One leucine in the site studied here, on the bacterial transcription elongation factor GreA, offers a binder its backbone for a hydrogen bond. Around it lie a nonpolar patch, a cluster of serines and several basic side chains.

The target sequence: MSQSKISASTKKKLEEELEYLISVGREEIAQKIKEARSFGDLSENSEYDEAKNEQAKLEAKISKLEDMINNSIVIADDELSSEEVGLGCIVKLKDLNKNVELQYSIVSSFEANPSEGKISDQSPLGKLMLGKKVGAVVELAAVNRKFEILEISLQ

The starting design, a 93-residue minibinder: SEEEEGESEEEREEEEEFEEELFPSVLAYDHNQLYEMARELRRKYGKKGATIRVEDEGDKYRIVARFRRKEYEYEIPKEKPEELKLRVRRLGQ

A model of the two together, with the target as the first chain:
């Protein structure tokens, strides 16, 4: 897998999300930990343990986002290639088992909202499609589902 | 005994409808959103008897969903989610 390429607009969105996680997200977790400790009895650790687990997940998200921003090659939006599926693409595909067409935007995990058609490049389907070209038939072999990539565009 | 339990067209349609929401959800959600996915599915189908459980097994997630006469079991590797596995079985009793 080559080094990730992202659009300038995607990088701006990632930077905004990073800022939000660092400012608001960290404060929310700190408050949850404070509230969990206010129960006063460490034998009721499940809420405290949950809050600490959420803190670890938040910090992992921050670290991953920083890595994506710092290690991605930024491409002007008009220079992005639609020759293969990547972050920032809009992919039209056909579910060959159901004979229906679907459309997804491939976005960062922090922008993902599957109900709005935005899937992460770390989701099973997003990861499967990365690097594929129009006409490719991709298969989730264990579940016997096949998809054909019909069109790749940007934004 | 072996039984074609509840093979009414209505139950089959309900199973298909649930499956059509479940499968795209599992394929579209990031690792960090699987518990949210489960909550959404429980909100929509829980009163109809669906159960959805997500378990973190370290190197993979396991999702077990049941609705009507079917059980769906997914295993989603954290590092290679596109290599997920699905087992579907019909519950007879």

All structures and changes in binding described here are computed predictions, and none is an experimental observation. Each variant carries a few edits to the binder and is compared with the incumbent, the best design so far, which at first is the starting design.

What happens when D30Q and L84M are made together? The predicted effect is strongly negative. The binder's loop residue D30 lies against the target's S109 and S120 and hydrogen-bonds to S120, while L84, in another loop, only grazes the target's P124, L140 and A142. The variant has no reliable placement on GreA. Glutamine may be too long for the serine site, but either edit could be responsible.

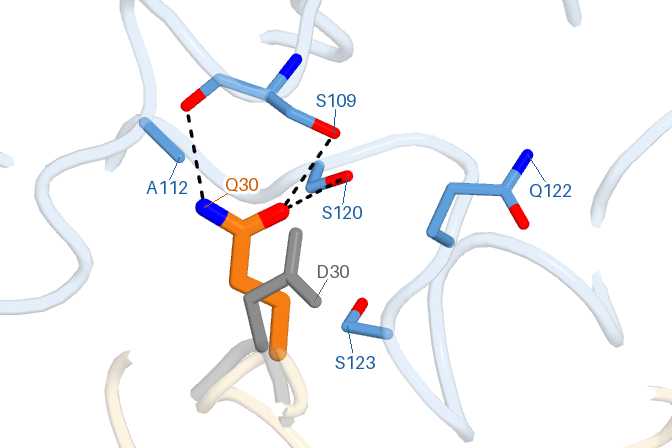
D30Q near the target's S109, S120 and S123, with the old side chain in gray, the new one in orange and target residues in blue. Throughout, dashed lines are the polar contacts of just the one model drawn; some don't hold up in repeat predictions, and the text doesn't count them.

How does F23E with P81N fare? Its predicted effect is negative. F23, on the binder's first helix, rests on the target's V143 and R145. Glutamate forms a salt bridge with R145 but gives up V143. In the loop, N81 keeps none of proline's contacts with the target's S123, P124 and K127. The binder shifts, and its E82 leaves the target's K127 and L128. The salt bridge apparently cannot repay so much lost packing.

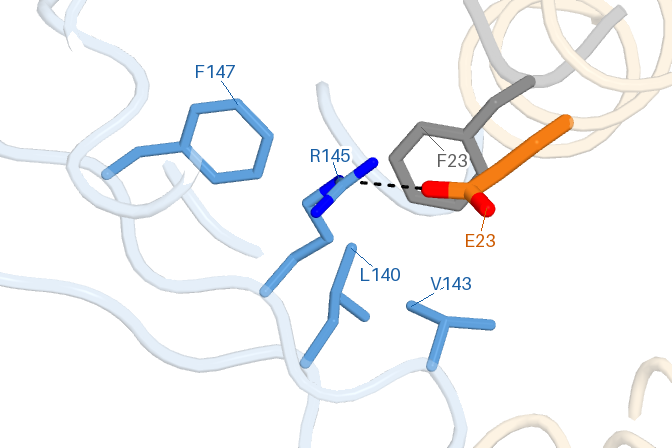
F23E beside the target's V143, R145 and F147.

What do V26Y, Y29W and K85M do? Together they have a negative predicted effect. Y26, on the first helix, only brushes the target's P124 and V143, W29 rests on the target's P114 as tyrosine did, and M85 stays at the fringe by the target's A142. The binder's L84 even settles against the target's P124, so the contacts do not explain the decline.

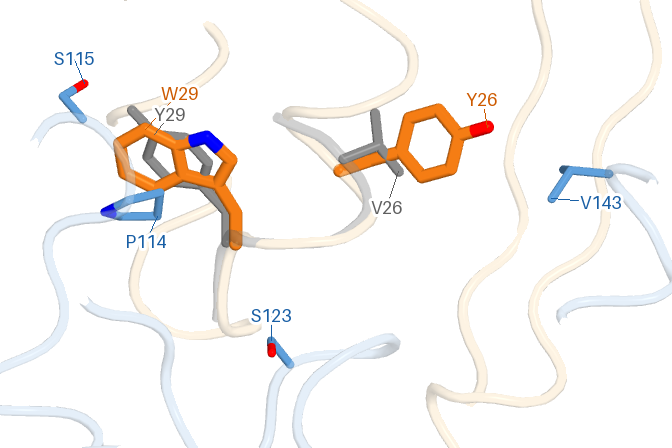
Y29W and V26Y with the target's P114, S123 and V143.

What comes of Y29R, I52V and R90E? The predicted effect is neutral, and the incumbent stays. Arginine keeps the contact with the target's P114, suggesting that this loop position does not require an aromatic ring. Strand positions 52 and 90 make no lasting contact with GreA before or after.

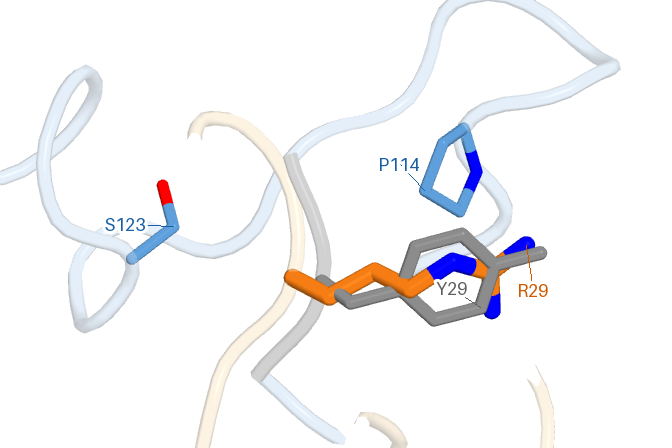
Y29R with the target's P114 and S123.

How does the binder respond to E20H, F23Y and L86M? The effect is predicted to be negative. E20, on the first helix, forms a salt bridge with the target's K98, which histidine hardly reaches. Y23 keeps the target's R145 but loses V143, while M86, on a strand, still meets V143 as leucine did. The lost charge pair and reduced packing are both plausible causes.

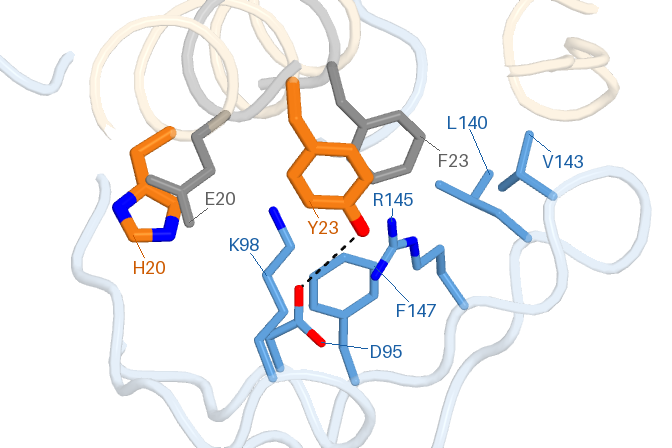
F23Y and E20H among the target's K98, V143, R145 and F147.

What if F23Y comes with D30H and E82M? A strongly negative effect is predicted. Here Y23 keeps the target's V143 and R145, and M82 lies against the target's K127 and L128 as glutamate did. H30 remains beside the target's S109 and S120 but loses the hydrogen bond. That loss is a likely contributor, since a compact carboxylate suits serine hydroxyls well, although the edit is not isolated.

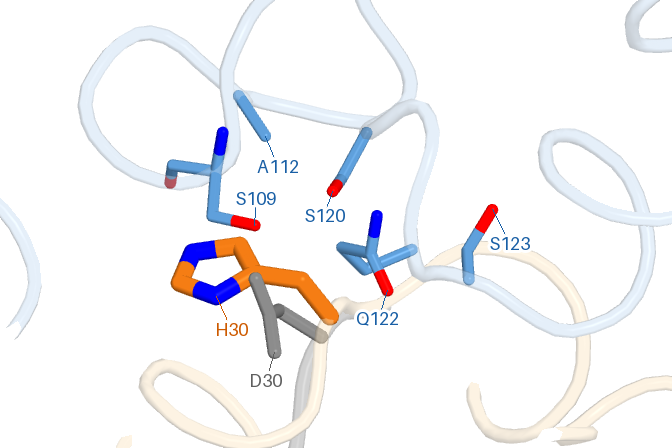
D30H facing the target's S109, S120 and Q122.

And F23Y alongside Y29K and K85S? This variant also has a strongly negative predicted effect. The original residues meet the target's V143 and R145, P114, and, faintly, A142, respectively. The variant finds no dependable binding position, so there are no new contacts to compare. F23Y has now appeared in three setbacks, always with other edits.

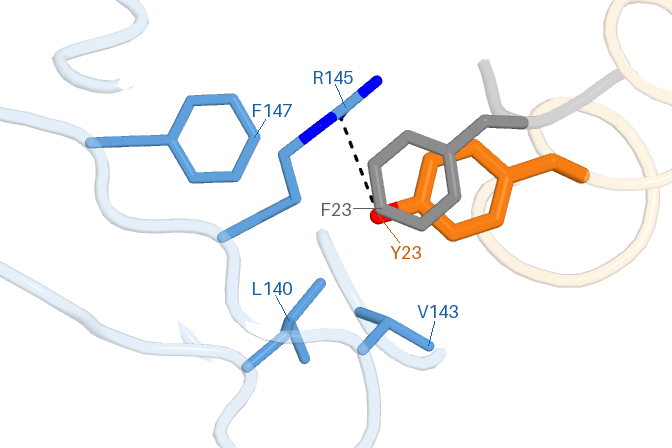
F23Y near the target's L140, V143, R145 and F147.

Where do L27S and E82K lead? Their predicted effect is strongly negative, with the binder's placement left uncertain. L27, on the first helix, makes the backbone hydrogen bond with the target's L125 and sets its side chain against the target's L140. Serine could keep the backbone bond but would leave nonpolar surface uncovered. Lysine at 82 would bring a positive charge close to the target's K127. Either change could be damaging.

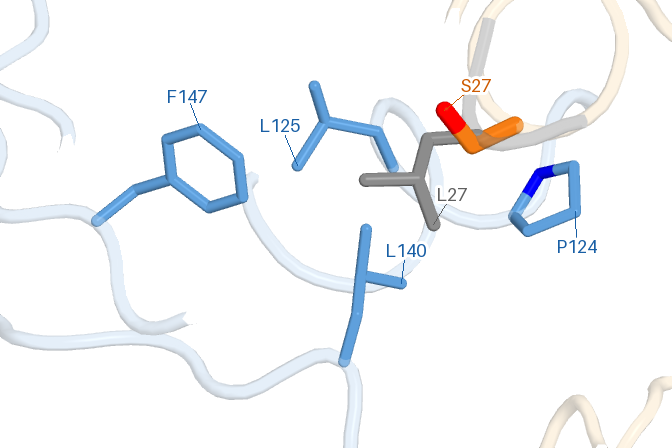
L27S with the target's P124, L125, L140 and F147.

What follows from V26Q, A28S and E82G? The prediction is a large negative effect, and no convincing complex emerges. In the incumbent, V26 skims the target's P124, A28 sits against the target's P114, and E82 covers the target's K127 and L128. Making the helix more polar while removing a loop side chain may weaken packing in several places at once.

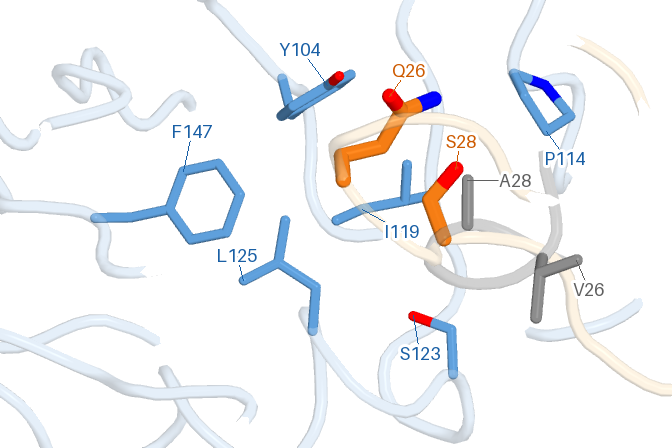
A28S and V26Q near the target's P114, I119, S123 and L125.

How do E20Q and L86I compare with the incumbent? They have a negative predicted effect. Uncharged Q20 loses the salt bridge to the target's K98, while I86 keeps the target's V143. Elsewhere, the binder's L27 and Q33 gain hydrogen bonds to the target's S123 and S109, and A28 reaches the target's I119, though P81 loses S123. As with histidine at 20, the missing charge may matter, but position 86 changes in both variants too.

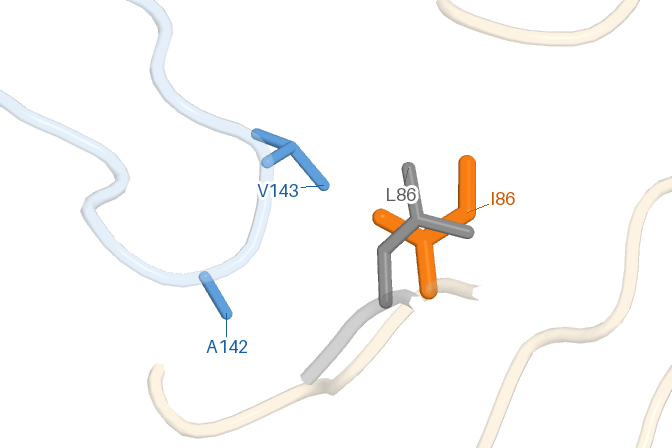
L86I beside the target's A142 and V143.

What is the result of L27M with L84R? The predicted effect is strongly negative, and the binder cannot be placed with any certainty. Methionine is nonpolar but may fit the target's L140 less well than branched leucine does. Arginine would put a charge beside the target's nonpolar P124, L140 and A142, which L84 lightly touches. The two explanations cannot be separated.

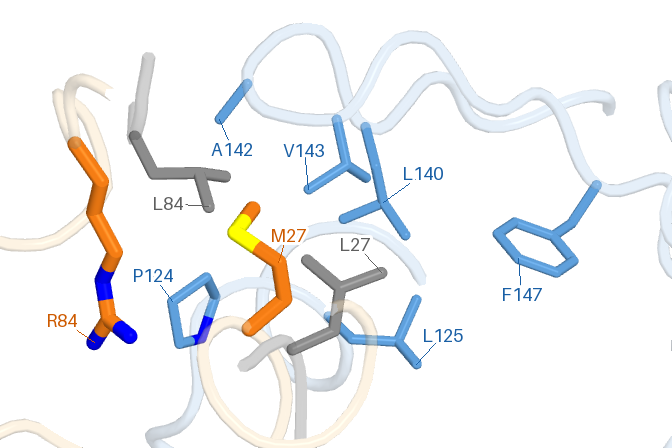
L27M and L84R around the target's P124, L125, L140 and V143.

What about Y29N with L84D? A large negative effect is predicted, again without a trustworthy complex. Asparagine offers the target's P114 less surface than tyrosine, and aspartate brings a charge to the nonpolar patch by the target's L140. Methionine, arginine and aspartate at 84 have all accompanied an uncertain placement, hinting that leucine's shape matters, though each came with another interface edit.

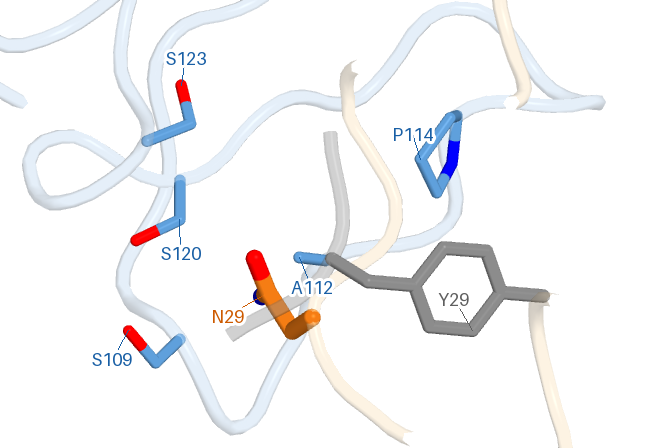
Y29N near the target's A112, P114 and S120.

What do Y29K, E79A and E82W produce? Their combined predicted effect is strongly negative. In the incumbent, Y29 covers the target's P114, the loop backbone at E79 hydrogen-bonds to the target's K127, and E82 lies on K127 and L128. The variant has no reliable placement, so none of these contacts can be followed. Both variants containing Y29K share this outcome, which casts suspicion on it without proving the case.

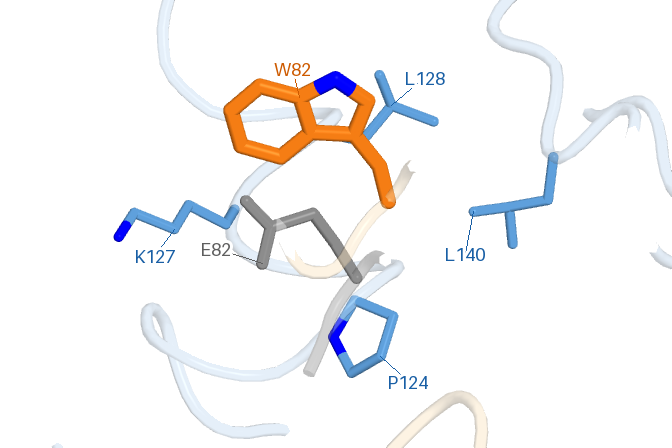
E82W by the target's P124, K127 and L128.

What happens with K60E, Y61F and E82W? The predicted effect is positive, and this variant becomes the incumbent, carrying all three edits forward. W82 rests on the target's K127 and L128, where its broad ring may cover the lysine's hydrocarbon stem and the leucine better than glutamate does. The binder's P81 loses the target's S123. Strand positions 60 and 61 make no persistent contact but could act through the fold or overall charge, so tryptophan cannot take sole credit. It does seem that E82W alone does not explain the previous setback.

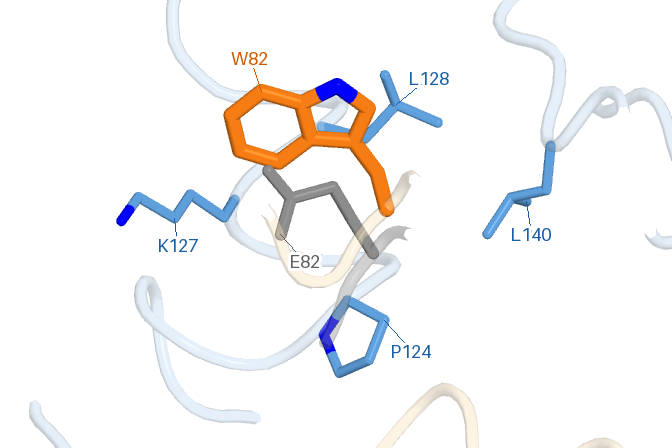
E82W with the target's K127, L128 and L140.

How does the new incumbent take E15L and P24L? These edits have a positive predicted effect, and both join the incumbent. Both lie on the first helix. Position 15 stays clear of GreA, while L24 just reaches the target's L102 and Y104, with which proline had no steady contact. The binder's F23 gains the target's F147, and E20 forms a salt bridge with the target's R145, despite nearing the like-charged D95. Proline lacks the backbone NH that a helix uses, so replacing it may help the helix seat itself, though the pair is only tested together.

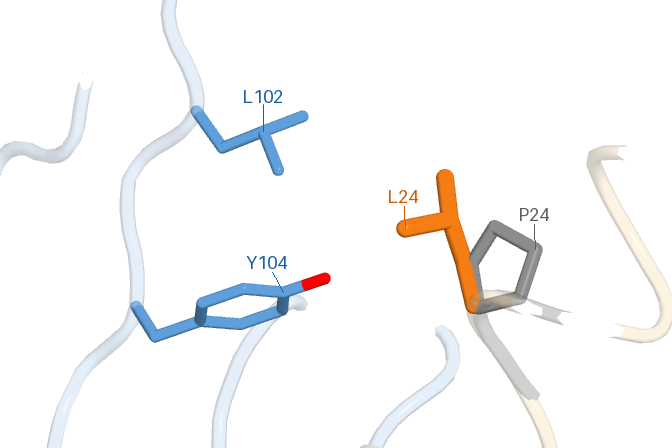
P24L next to the target's L102 and Y104.

What do V26I and D30G change? The effect predicted for this pair is negative. I26 grazes the target's P124 just as valine does. In the incumbent, D30 hydrogen-bonds to the target's S109 and S120 and nestles against S120, Q122 and S123. Glycine keeps only a faint touch on S123, making the missing aspartate the likelier cause.

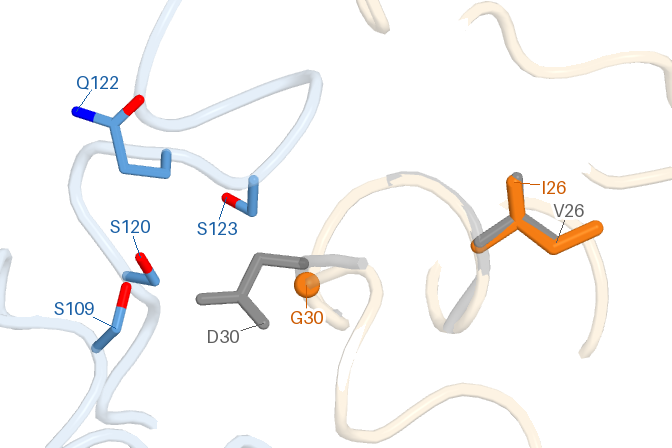
D30G and V26I with the target's S109, S120, Q122 and S123.

And V26I paired with N32D? The predicted effect is neutral, so neither edit is kept. I26 again only skims the target's P124. In the loop, D32 turns asparagine's slight contact with the target's K64 into a salt bridge. The binder's D30 gains a hydrogen bond to the backbone of the target's S123, while L84 loses P124. These changes may cancel, and the result supports D30G as the main problem in the previous variant.

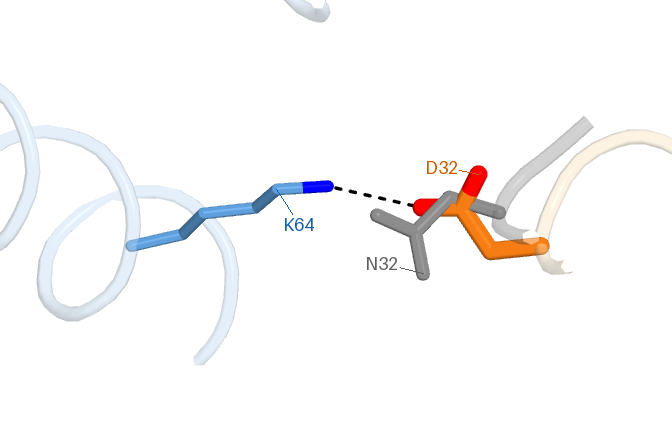
N32D with the target's K64.

The best design overall carries E15L, P24L, K60E, Y61F and E82W. Its predicted effect relative to the start is strongly positive, and its interface is modelled with confidence.

The final sequence: SEEEEGESEEEREELEEFEEELFLSVLAYDHNQLYEMARELRRKYGKKGATIRVEDEGDEFRIVARFRRKEYEYEIPKEKPWELKLRVRRLGQ

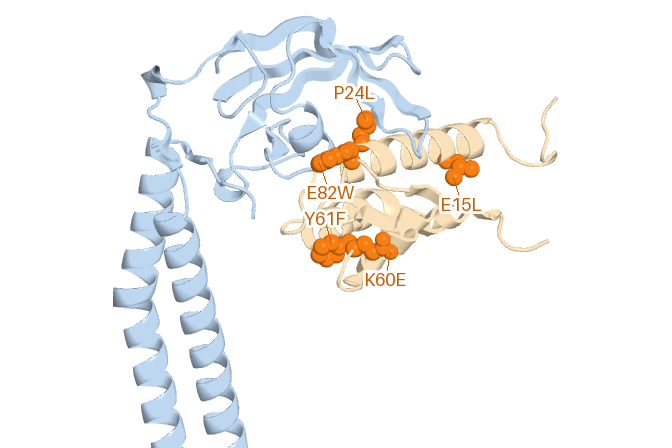
The whole final complex, with the target in pale blue, the binder in pale orange and side chains that differ from the start as orange spheres.

The predictions favor a binder that covers GreA's nonpolar patch with F23 against the target's V143, R145 and F147, L27 against L140 and F147, and L84 against P124, L140 and V143. The backbone of L27 bonds to the target's L125. Small A28 and the long side chain at 29 meet the target's P114, while P81 and a broad W82 cover the target's P124, K127 and L128. Leucine is preferred to proline at 24, at least together with L15.

Among polar contacts, the predictions favor aspartate at 30 for the target's S109 and S120, and glutamate at 20 near the target's K98 or R145. The binder's Q33, never edited, bonds to the backbone of the target's A112.

Although every variant combines edits, the pattern argues against replacing D30, removing the charge at 20, putting lysine at 29, or swapping F23, L27 or L84, even for similar residues. An added salt bridge is not by itself a reason to expect tighter binding when packing is lost along with it.